Researcher: The target is cytochrome b5, a small haem protein that carries electrons, and the binder is a 90-residue minibinder. How does the starting design sit on it?
Target, cytochrome b5: MSGEKKIITLAELQEHDTAKSLWIAINNHVYDITKFLDEHPGGEEVLLDQAGQRATEAFEDVGHSNEARELMKDYHIGELAKDDHEGGYEPQTSSCKLS
Starting binder: SNNNAGLTKAERIREALKEVIENAERPKRKPGAAMLFLELMMLIHALKEGEMSPEIAALADEVADKLERFFPRASRLMKEVVRERLRRAQ

Here is the predicted structure of the unmutated complex.
């Protein structure tokens, strides 16, 4: 059926921070990498420290390859809600405080 | 023949391995280390299926050596995958 478009809030993302259910957001897309841990044991502790978080800056700082980005698509489950997108900026109404 | 195919899978793997080598030499805060581990595991997965060349094998071995103290199990796995792939390529 329809329903393949999923909007995920930051609060929902943060609930998936265990080895049983591990989500991470990169470039405002959410990935369920729980199955990835099942396939590749041996470092899950370091990923669990970042579980349920928005990690775009850290991800891009590593300089991920096109091959890695293609593989990540297999784990994509949705997008962050627009109010929770990484950009880190307050709404433009915050600039009114500057005047 | 297009921009997506402008790099073969082997070329993408080679470049990704080089980038990990460079990133492993830089200090990482916890989020960066986690993302480096994620990239490492993605590359191990890709190495299982991609073409294996002496250049890719050497780069993968260097990645494994540089990351061994941080991710010893992943580093061992990478070397085992490369060894198995080279065995099949003979």
């Amino acid at each position: 059926m329809s329903g393949e478009k999923k909007i995920i809030t930051l609060a929902e993302l943060q609930e998936h921070d265990t080895a049983k259910s591990l989500w991470i957001a990169i470039n405002n897309h959410v990935y369920d990498i729980t199955k990835f841990l099942d396939e590749h044991p041996g470092g899950e502790e370091v990923l669990l420290d970042q579980a349920g978080q928005r990690a775009t800056e850290a991800f891009e700082d590593v300089g991920h390859s096109n091959e890695a980005r293609e593989l990540m698509k297999d784990y994509h489950i949705g997008e962050l809600a627009k109010d929770d997108h990484e950009g880190g900026y307050e709404p433009q109404t915050s600039s009114c405080k500057l005047s | 023949s297009n921009n997506n195919a402008g790099l073969t899978k082997a070329e993408r793997i080679r470049e990704a391995l080089k980038e990990v080598i460079e990133n492993a030499e830089r200090p990482k805060r916890k989020p960066g280390a986690a993302m480096l581990f994620l990239e490492l595991m993605m590359l191990i997965h890709a190495l299982k299926e991609g073409e294996m060349s002496p250049e890719i094998a050497a780069l993968a071995d260097e990645v494994a050596d540089k990351l061994e103290r941080f991710f010893p199990r992943a580093s061992r796995l990478m070397k085992e995958v490369v060894r198995e792939r080279l065995r099949r390529a003979q």

Modeller: Mostly through the binder's helix 2. Its Met35 packs on the target's Ile24, Ala55, Ala58, Phe59 and Val62, and its Met42 on Phe36, Leu71, Met72 and Tyr75. Between them, Ala34 and Phe37 lie against the target's Val46 and Leu47, and Glu39 hydrogen-bonds to His64 and Ser65. Helix 1 adds charge and polarity: Lys9 and Arg12 form salt bridges with the target's Glu67, and Asn23 hydrogen-bonds to the backbone of Val62. Helix 4 adds little beyond Arg73 packing on Gly42. Nothing here is measured in a lab: the structures are computed, and each effect is called from a structure prediction model's own rating of the interface.

Researcher: The first step makes one substitution in helix 2, Ala34Glu. What does it do?

Modeller: It is predicted to impair binding. In the starting design, Ala34 is a small side chain packed on the target's Val46 and Leu47. The model doesn't place the Glu34 variant firmly enough to read its new contacts. A likely reason is that a larger, charged side chain suits this greasy patch poorly.

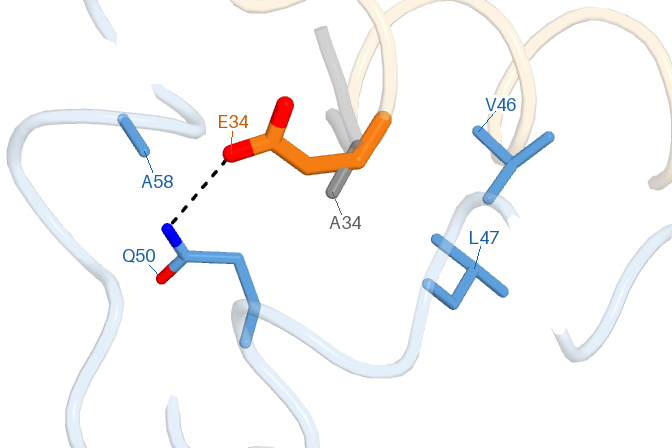
Ala34Glu in close-up, with the old side chain in gray, the new one in orange and the target's Val46, Leu47, Gln50 and Ala58 in blue. Throughout, dashed lines are the polar contacts of just the one model drawn; some don't hold up in repeat predictions, and the text doesn't count them.

Researcher: The starting design is still the best design so far, then. The next step pairs Ala34Leu with Met35Phe, so both side chains stay hydrophobic.

Modeller: The pair is expected to be a weaker binder. Ala34 again gives up its place on Val46 and Leu47, while Met35 is the residue that reaches Ile24, Ala55, Ala58, Phe59 and Val62. Neither new side chain has a dependable position. Added bulk at 34 may be the trouble, but this step can't separate the two substitutions.

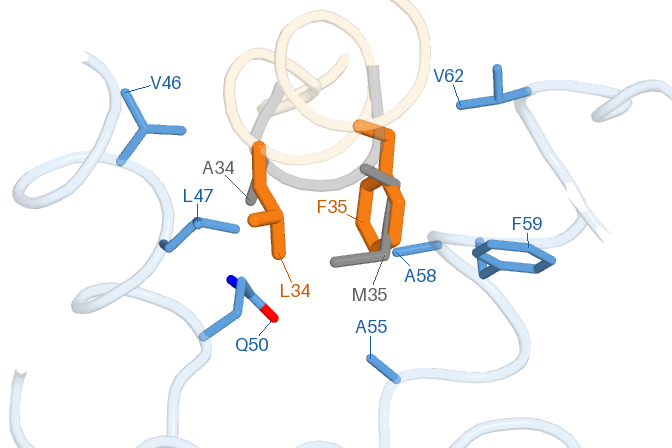
Ala34Leu and Met35Phe in close-up, with the target's Val46, Leu47, Gln50, Ala55, Ala58, Phe59 and Val62.

Researcher: What if Ala34Leu is combined with Leu36Ile instead, still on the starting design?

Modeller: That version is less likely to bind, by the model. Leu36 packs on the target's Val62 at the start, and isoleucine is a close match in size and greasiness. Ala34Leu is the larger change, which makes it the likelier source of harm, though only by inference. The variant's own contacts can't be trusted here.

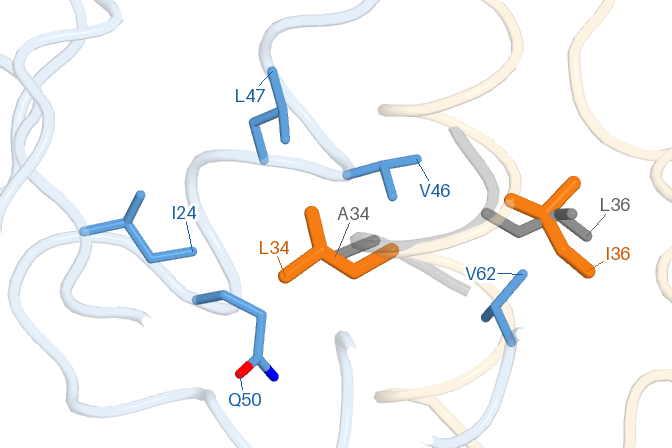
Ala34Leu and Leu36Ile in close-up, with the target's Ile24, Val46, Leu47, Gln50 and Val62.

Researcher: The next step goes further along helix 2, with Glu39Lys and Met41Glu on the same starting design.

Modeller: Together they are predicted to be harmful. Glu39 hydrogen-bonds to the target's His64 and Ser65 and packs on His64 and Ala68; Met41 packs on Phe36 and His40. One substitution reverses a charge and the other puts a charge where a hydrophobic side chain sat. Either could plausibly cost binding, and with no settled position for the variant, the blame stays shared.

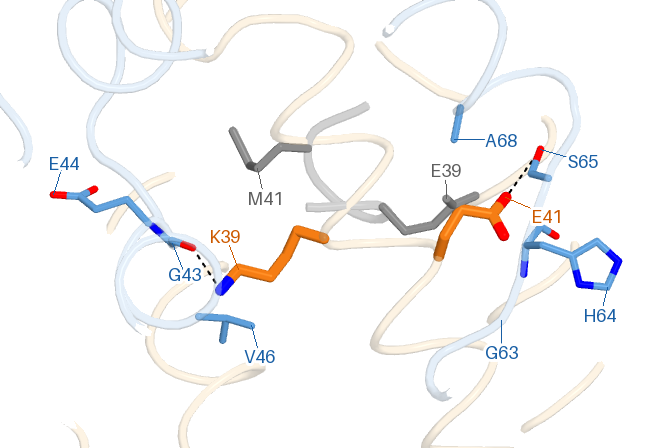
Glu39Lys and Met41Glu in close-up, with the target's Gly43, Glu44, Val46, Gly63, His64, Ser65 and Ala68.

Researcher: And Ala34Asp with Met41Val?

Modeller: The model expects weaker binding here too. Asp34 replaces the alanine on Val46 and Leu47 with a charged side chain, while Val41 is a shorter hydrophobic residue in place of the methionine on Phe36 and His40. The new contacts are not resolved with any confidence. The charge at 34 is a reasonable suspect, but the two changes are not tested apart.

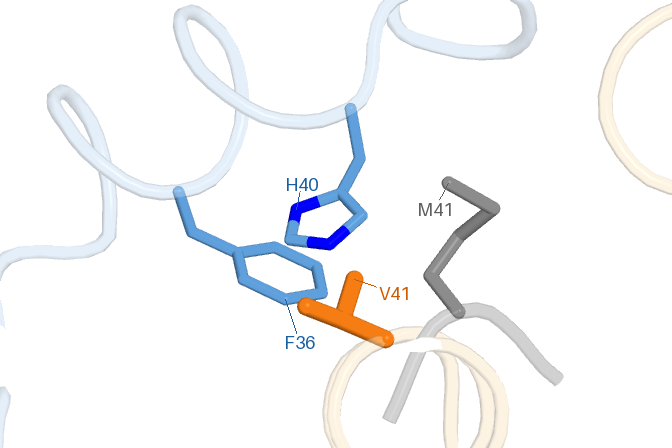
Met41Val in close-up, laid onto the earlier design's pose, with the target's Phe36 and His40.

Researcher: So the starting sequence still stands. This step changes both ends of the interface: Pro31Ala at the start of helix 2 and Met78Arg in helix 4.

Modeller: This pair is predicted to improve binding by a large margin, and both substitutions are carried forward. Pro31 packs on the target's Gln50, whereas Ala31 only grazes Gln50 and Ala58. Met78 has no steady partner, but Arg78 hydrogen-bonds to His40. The whole pose also shifts: Asn23 now packs on Gly63 and hydrogen-bonds to its backbone instead of Val62's, Arg29 forms a salt bridge with Asp61, and Met35 lets go of Ile24. The added polar contacts may help, but the step doesn't say which substitution matters more.

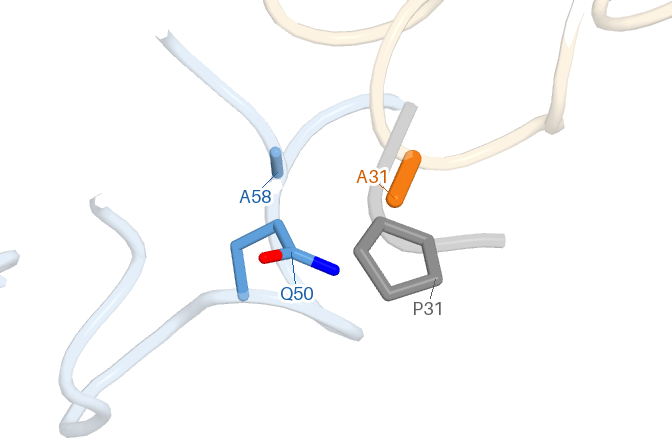
Pro31Ala in close-up, with the target's Gln50 and Ala58.

Researcher: Starting from that new best design, what do Met35Ile and Met42Tyr do?

Modeller: They are predicted to impair binding badly. Met35 now packs on the target's Gln50, Ala58 and Phe59, and Ile35 loses Gln50. Tyr42 keeps Phe36, Met72 and Tyr75 but loses Leu71. Elsewhere, Glu39 drops its hydrogen bonds to Ser65, and His45 drops its hydrogen bond to His40. Those polar losses may weigh more than the small changes in packing, though the two substitutions can't be told apart.

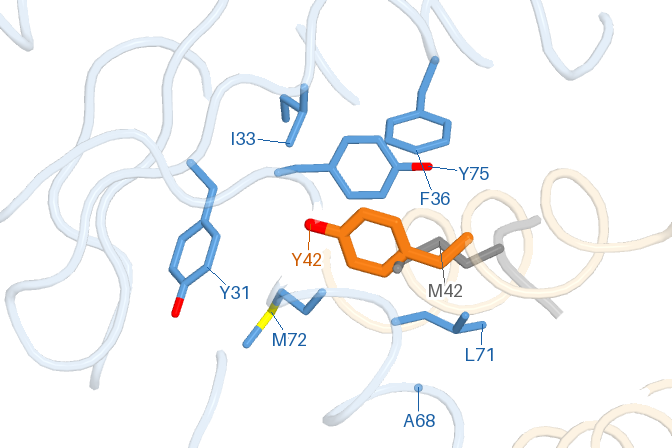
Met42Tyr in close-up, with the target's Tyr31, Ile33, Phe36, Ala68, Leu71, Met72 and Tyr75.

Researcher: The next step is Met35Phe by itself, on the design with Ala31 and Arg78.

Modeller: It is expected to be a stronger binder, by a clear margin, and Phe35 is kept. The methionine touches Gln50, Ala58 and Phe59; the phenylalanine holds all three and adds the target's Ile24, Leu47 and Ala55. Its one visible cost is that Met41 no longer packs on Leu37. A broad aromatic side chain probably fills this hydrophobic pocket better.

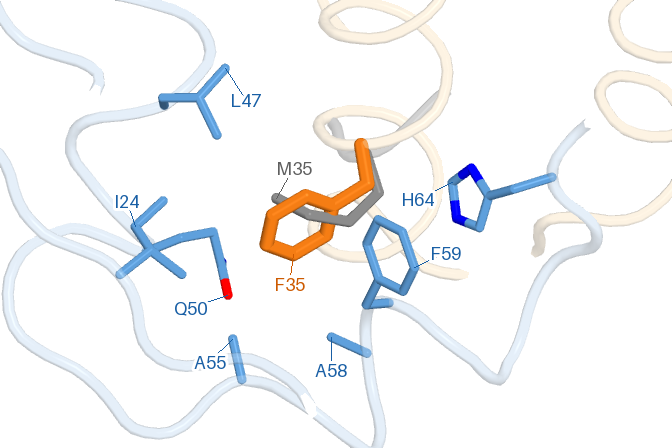
Met35Phe in close-up, with the target's Ile24, Leu47, Gln50, Ala55, Ala58, Phe59 and His64.

Researcher: With Phe35 in place, the next pair is Gly32Lys in helix 2 and Val81Tyr in helix 4.

Modeller: The pair is predicted to be harmful, even though it gains charged contacts. Gly32 only brushes the target's Ala58 and Val62, while Lys32 packs on Asp61 and forms a salt bridge with it. Lys30 also pairs with Asp49. Tyr81 moves from Pro41 to His40. On the other side, Glu19 loses Ser65, and Asn23 swaps Gly63 for the backbone of Val62. The contacts alone don't explain the result.

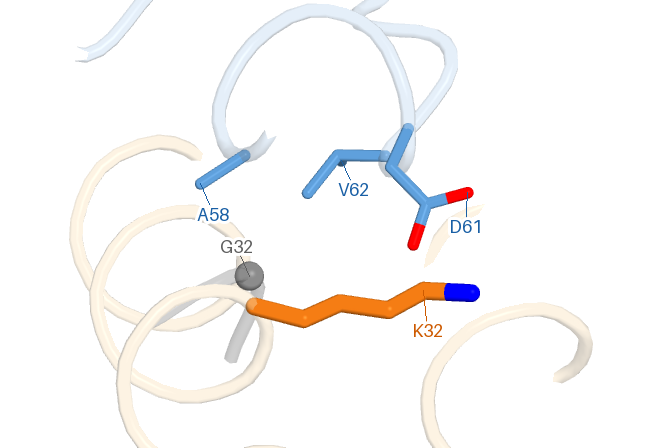
Gly32Lys in close-up, with the target's Ala58, Asp61 and Val62.

Researcher: Gly32Lys comes back in this step, now with His45Ser.

Modeller: This combination is far less likely to bind, by the model. Lys32 again forms its salt bridge with Asp61, and Lys30 again reaches Asp49. His45 packs on the target's Phe36 and His40 and hydrogen-bonds to His40; Ser45 keeps only Phe36. Losing that hydrogen bond and the bulk of the ring may contribute, but Gly32Lys is present too, so the share of each stays open.

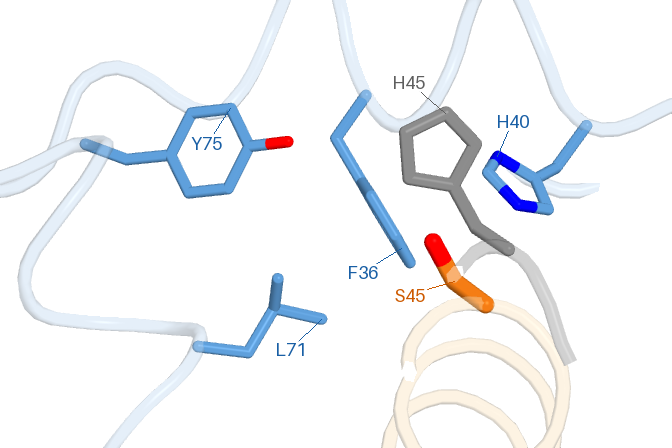
His45Ser in close-up, with the target's Phe36, His40, Leu71 and Tyr75.

Researcher: The best design so far still carries Ala31, Phe35 and Arg78. What does Glu39Leu do to it?

Modeller: It is predicted to be strongly harmful. Glu39 hydrogen-bonds to the target's His64 and Ser65, including the backbone of Ser65, and packs on His64 and Ala68. Leu39 keeps the packing and loses every one of those hydrogen bonds. Leu43 also trades Glu67 for Leu71. With this substitution tested alone, the likely reason is plain: leucine cannot supply the polar contacts that the glutamate makes.

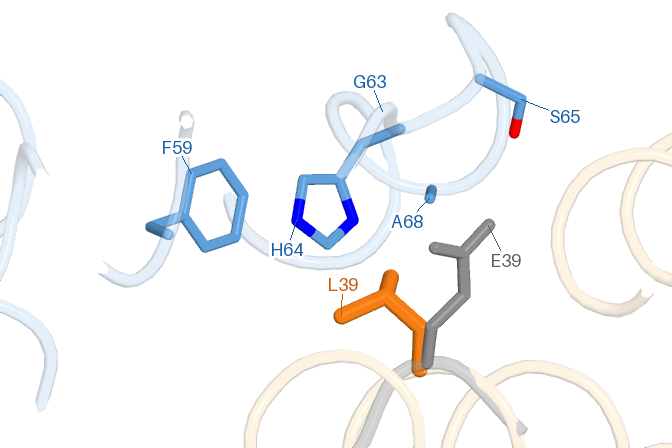
Glu39Leu in close-up, with the target's Phe59, Gly63, His64, Ser65 and Ala68.

Researcher: Does a shorter acid do the job? This step tries Glu39Asp together with Ala16Leu in helix 1.

Modeller: The model rates the pair as a weaker binder. Asp39 keeps a hydrogen bond to His64 but loses Ser65 and the packing on His64 and Ala68, perhaps because its side chain is shorter. Leu16 does gain packing on the target's Glu67, where Ala16 hardly reaches. Leu43 and Ala46 lose their contacts with Glu67 and Leu71, so the harm can't be pinned on position 39 alone.

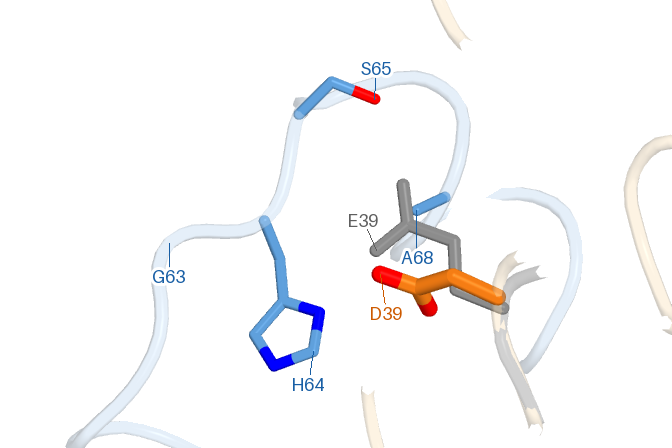
Glu39Asp in close-up, with the target's Gly63, His64, Ser65 and Ala68.

Researcher: Gly32Lys has only appeared in pairs. What happens when it is made alone?

Modeller: On its own it is predicted to impair binding severely. Gly32 makes only marginal contact with Ala58 and Val62, so little is lost directly. In both pairs the lysine reaches the target's Asp61, but here its position is too uncertain to read. The contacts offer no clear reason; what the step does show is that this substitution is enough to do harm without a partner.

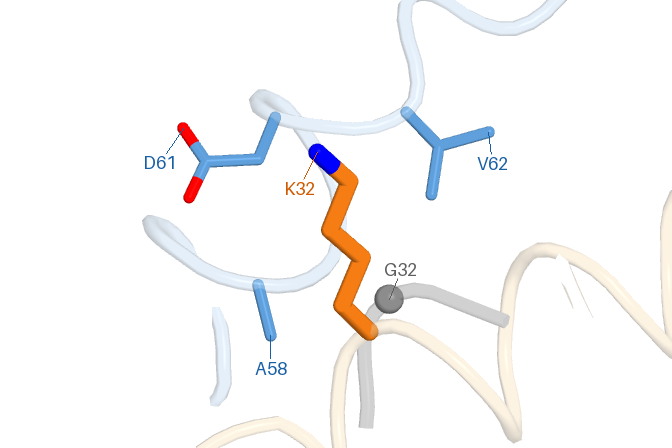
Gly32Lys alone in close-up, with the target's Ala58, Asp61 and Val62.

Researcher: Now Glu19Asn in helix 1 with Phe35Lys in helix 2.

Modeller: Binding is expected to be much weaker. Glu19 packs on the target's Ser65, a modest contact. Phe35 packs on Ile24, Leu47, Gln50, Ala55, Ala58 and Phe59, and a lysine there would set a positive charge among mostly hydrophobic neighbours. That is the likelier cause, though the two come together and the model gives neither a trustworthy position.

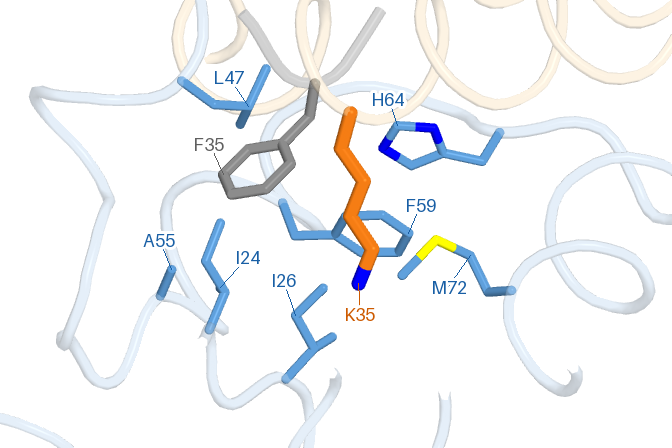
Phe35Lys in close-up, laid onto the earlier design's pose, with the target's Ile24, Ile26, Leu47, Ala55, Phe59, His64 and Met72.

Researcher: What about Val81Tyr without the lysine at 32?

Modeller: It is predicted to be harmless, with no real change either way, so the best design so far keeps its valine. Val81 packs on the target's Pro41 and Tyr81 on His40, while Met42 loses Leu71. One contact may simply stand in for another at this edge of the interface.

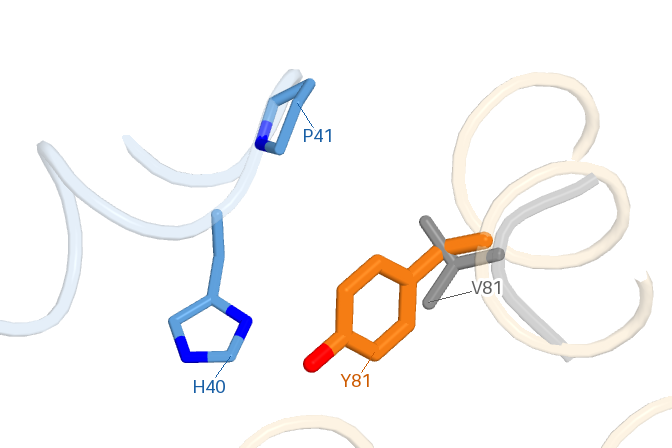
Val81Tyr in close-up, with the target's His40 and Pro41.

Researcher: The next step makes two substitutions in helix 2, Lys30Tyr and Glu39Ser.

Modeller: They are predicted to be very harmful together. Lys30 barely meets the target's Asp49, so it has little to lose. Glu39 has its hydrogen bonds to His64 and Ser65 and its packing on His64 and Ala68. Serine is polar but much smaller and uncharged, so it may not replace them. The variant's contacts are not predicted reliably, and the pair is not split.

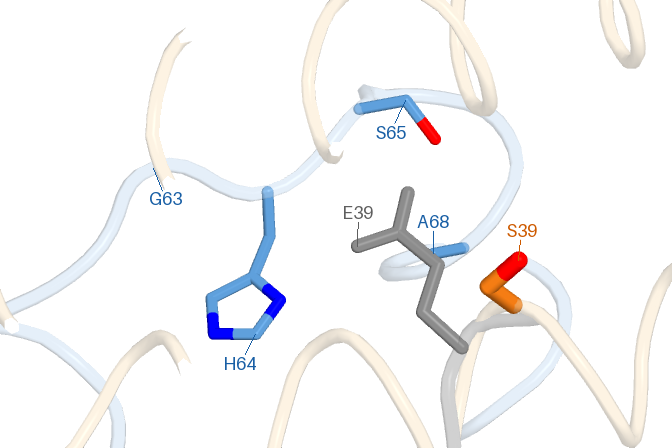
Glu39Ser in close-up, laid onto the earlier design's pose, with the target's Gly63, His64, Ser65 and Ala68.

Researcher: And Asn23Ile in helix 1 with Ala74Arg in helix 4?

Modeller: This pair is predicted to impair binding by a wide margin. Asn23 packs on the target's Gly63 and hydrogen-bonds to its backbone; Ile23 keeps the packing but, having no polar group in its side chain, loses the hydrogen bond. Ala74 packs on Gly42, while Arg74 hardly reaches Glu45. Leu77 also loses Pro41, and Met41 gains His40. Both sites lose something, so neither takes the whole blame.

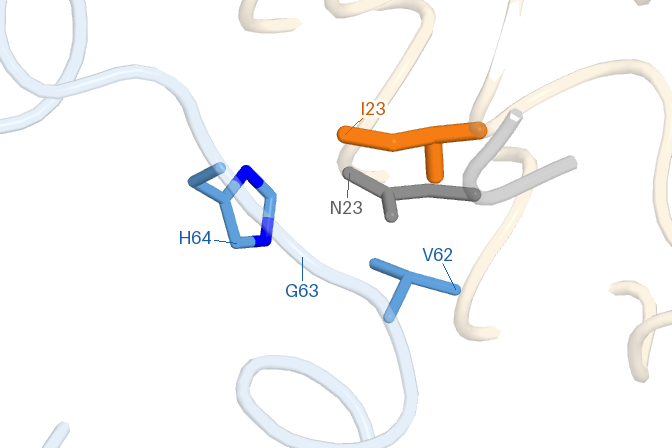
Asn23Ile in close-up, with the target's Val62, Gly63 and His64.

Researcher: With all the steps told, which design comes out on top?

Modeller: The one with Pro31Ala, Met78Arg and Met35Phe. It is predicted to be a far stronger binder than the starting design, and its modelled interface is confident, though whether it binds in reality is unknown.
Final binder: SNNNAGLTKAERIREALKEVIENAERPKRKAGAAFLFLELMMLIHALKEGEMSPEIAALADEVADKLERFFPRASRLRKEVVRERLRRAQ

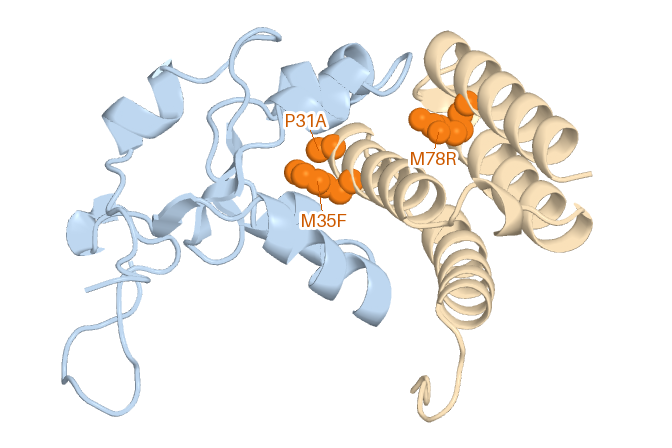
The whole final complex, with the target in pale blue, the binder in pale orange and the side chains that differ from the start as orange spheres.

Researcher: What does this target want from a binder?

Modeller: The predictions favor a helix with a hydrophobic face and a few well-placed polar groups. At position 35, a large aromatic side chain suits the pocket of Ile24, Leu47, Ala55, Ala58 and Phe59; Phe35 beats methionine when tested alone on the improved design, and the step with lysine there does much worse, though it carries a second change. At 34, beside Val46, keep alanine: glutamate alone is harmful, and leucine and aspartate appear only in pairs that also do worse.

At 39, keep glutamate for His64 and Ser65. Leucine alone costs a great deal, and lysine, aspartate and serine all sit in weaker pairs. Asn23, hydrogen-bonded to the backbone of Gly63, and His45, bonded to His40, look worth keeping, but each is tested only alongside another change. The same doubt covers Met42, which packs on Phe36, Leu71, Met72 and Tyr75.

Lys9 and Arg12 meet the target's Glu67 with opposite charge and are never varied. Ala31 and Arg78 are favored as a pair, without separate credit. Position 81 is tolerant, taking valine or tyrosine. Avoid lysine at 32: a salt bridge to Asp61 appears in two of its models, yet the prediction is worse every time. A new contact, even a charged one, is no guarantee of a better predicted binder.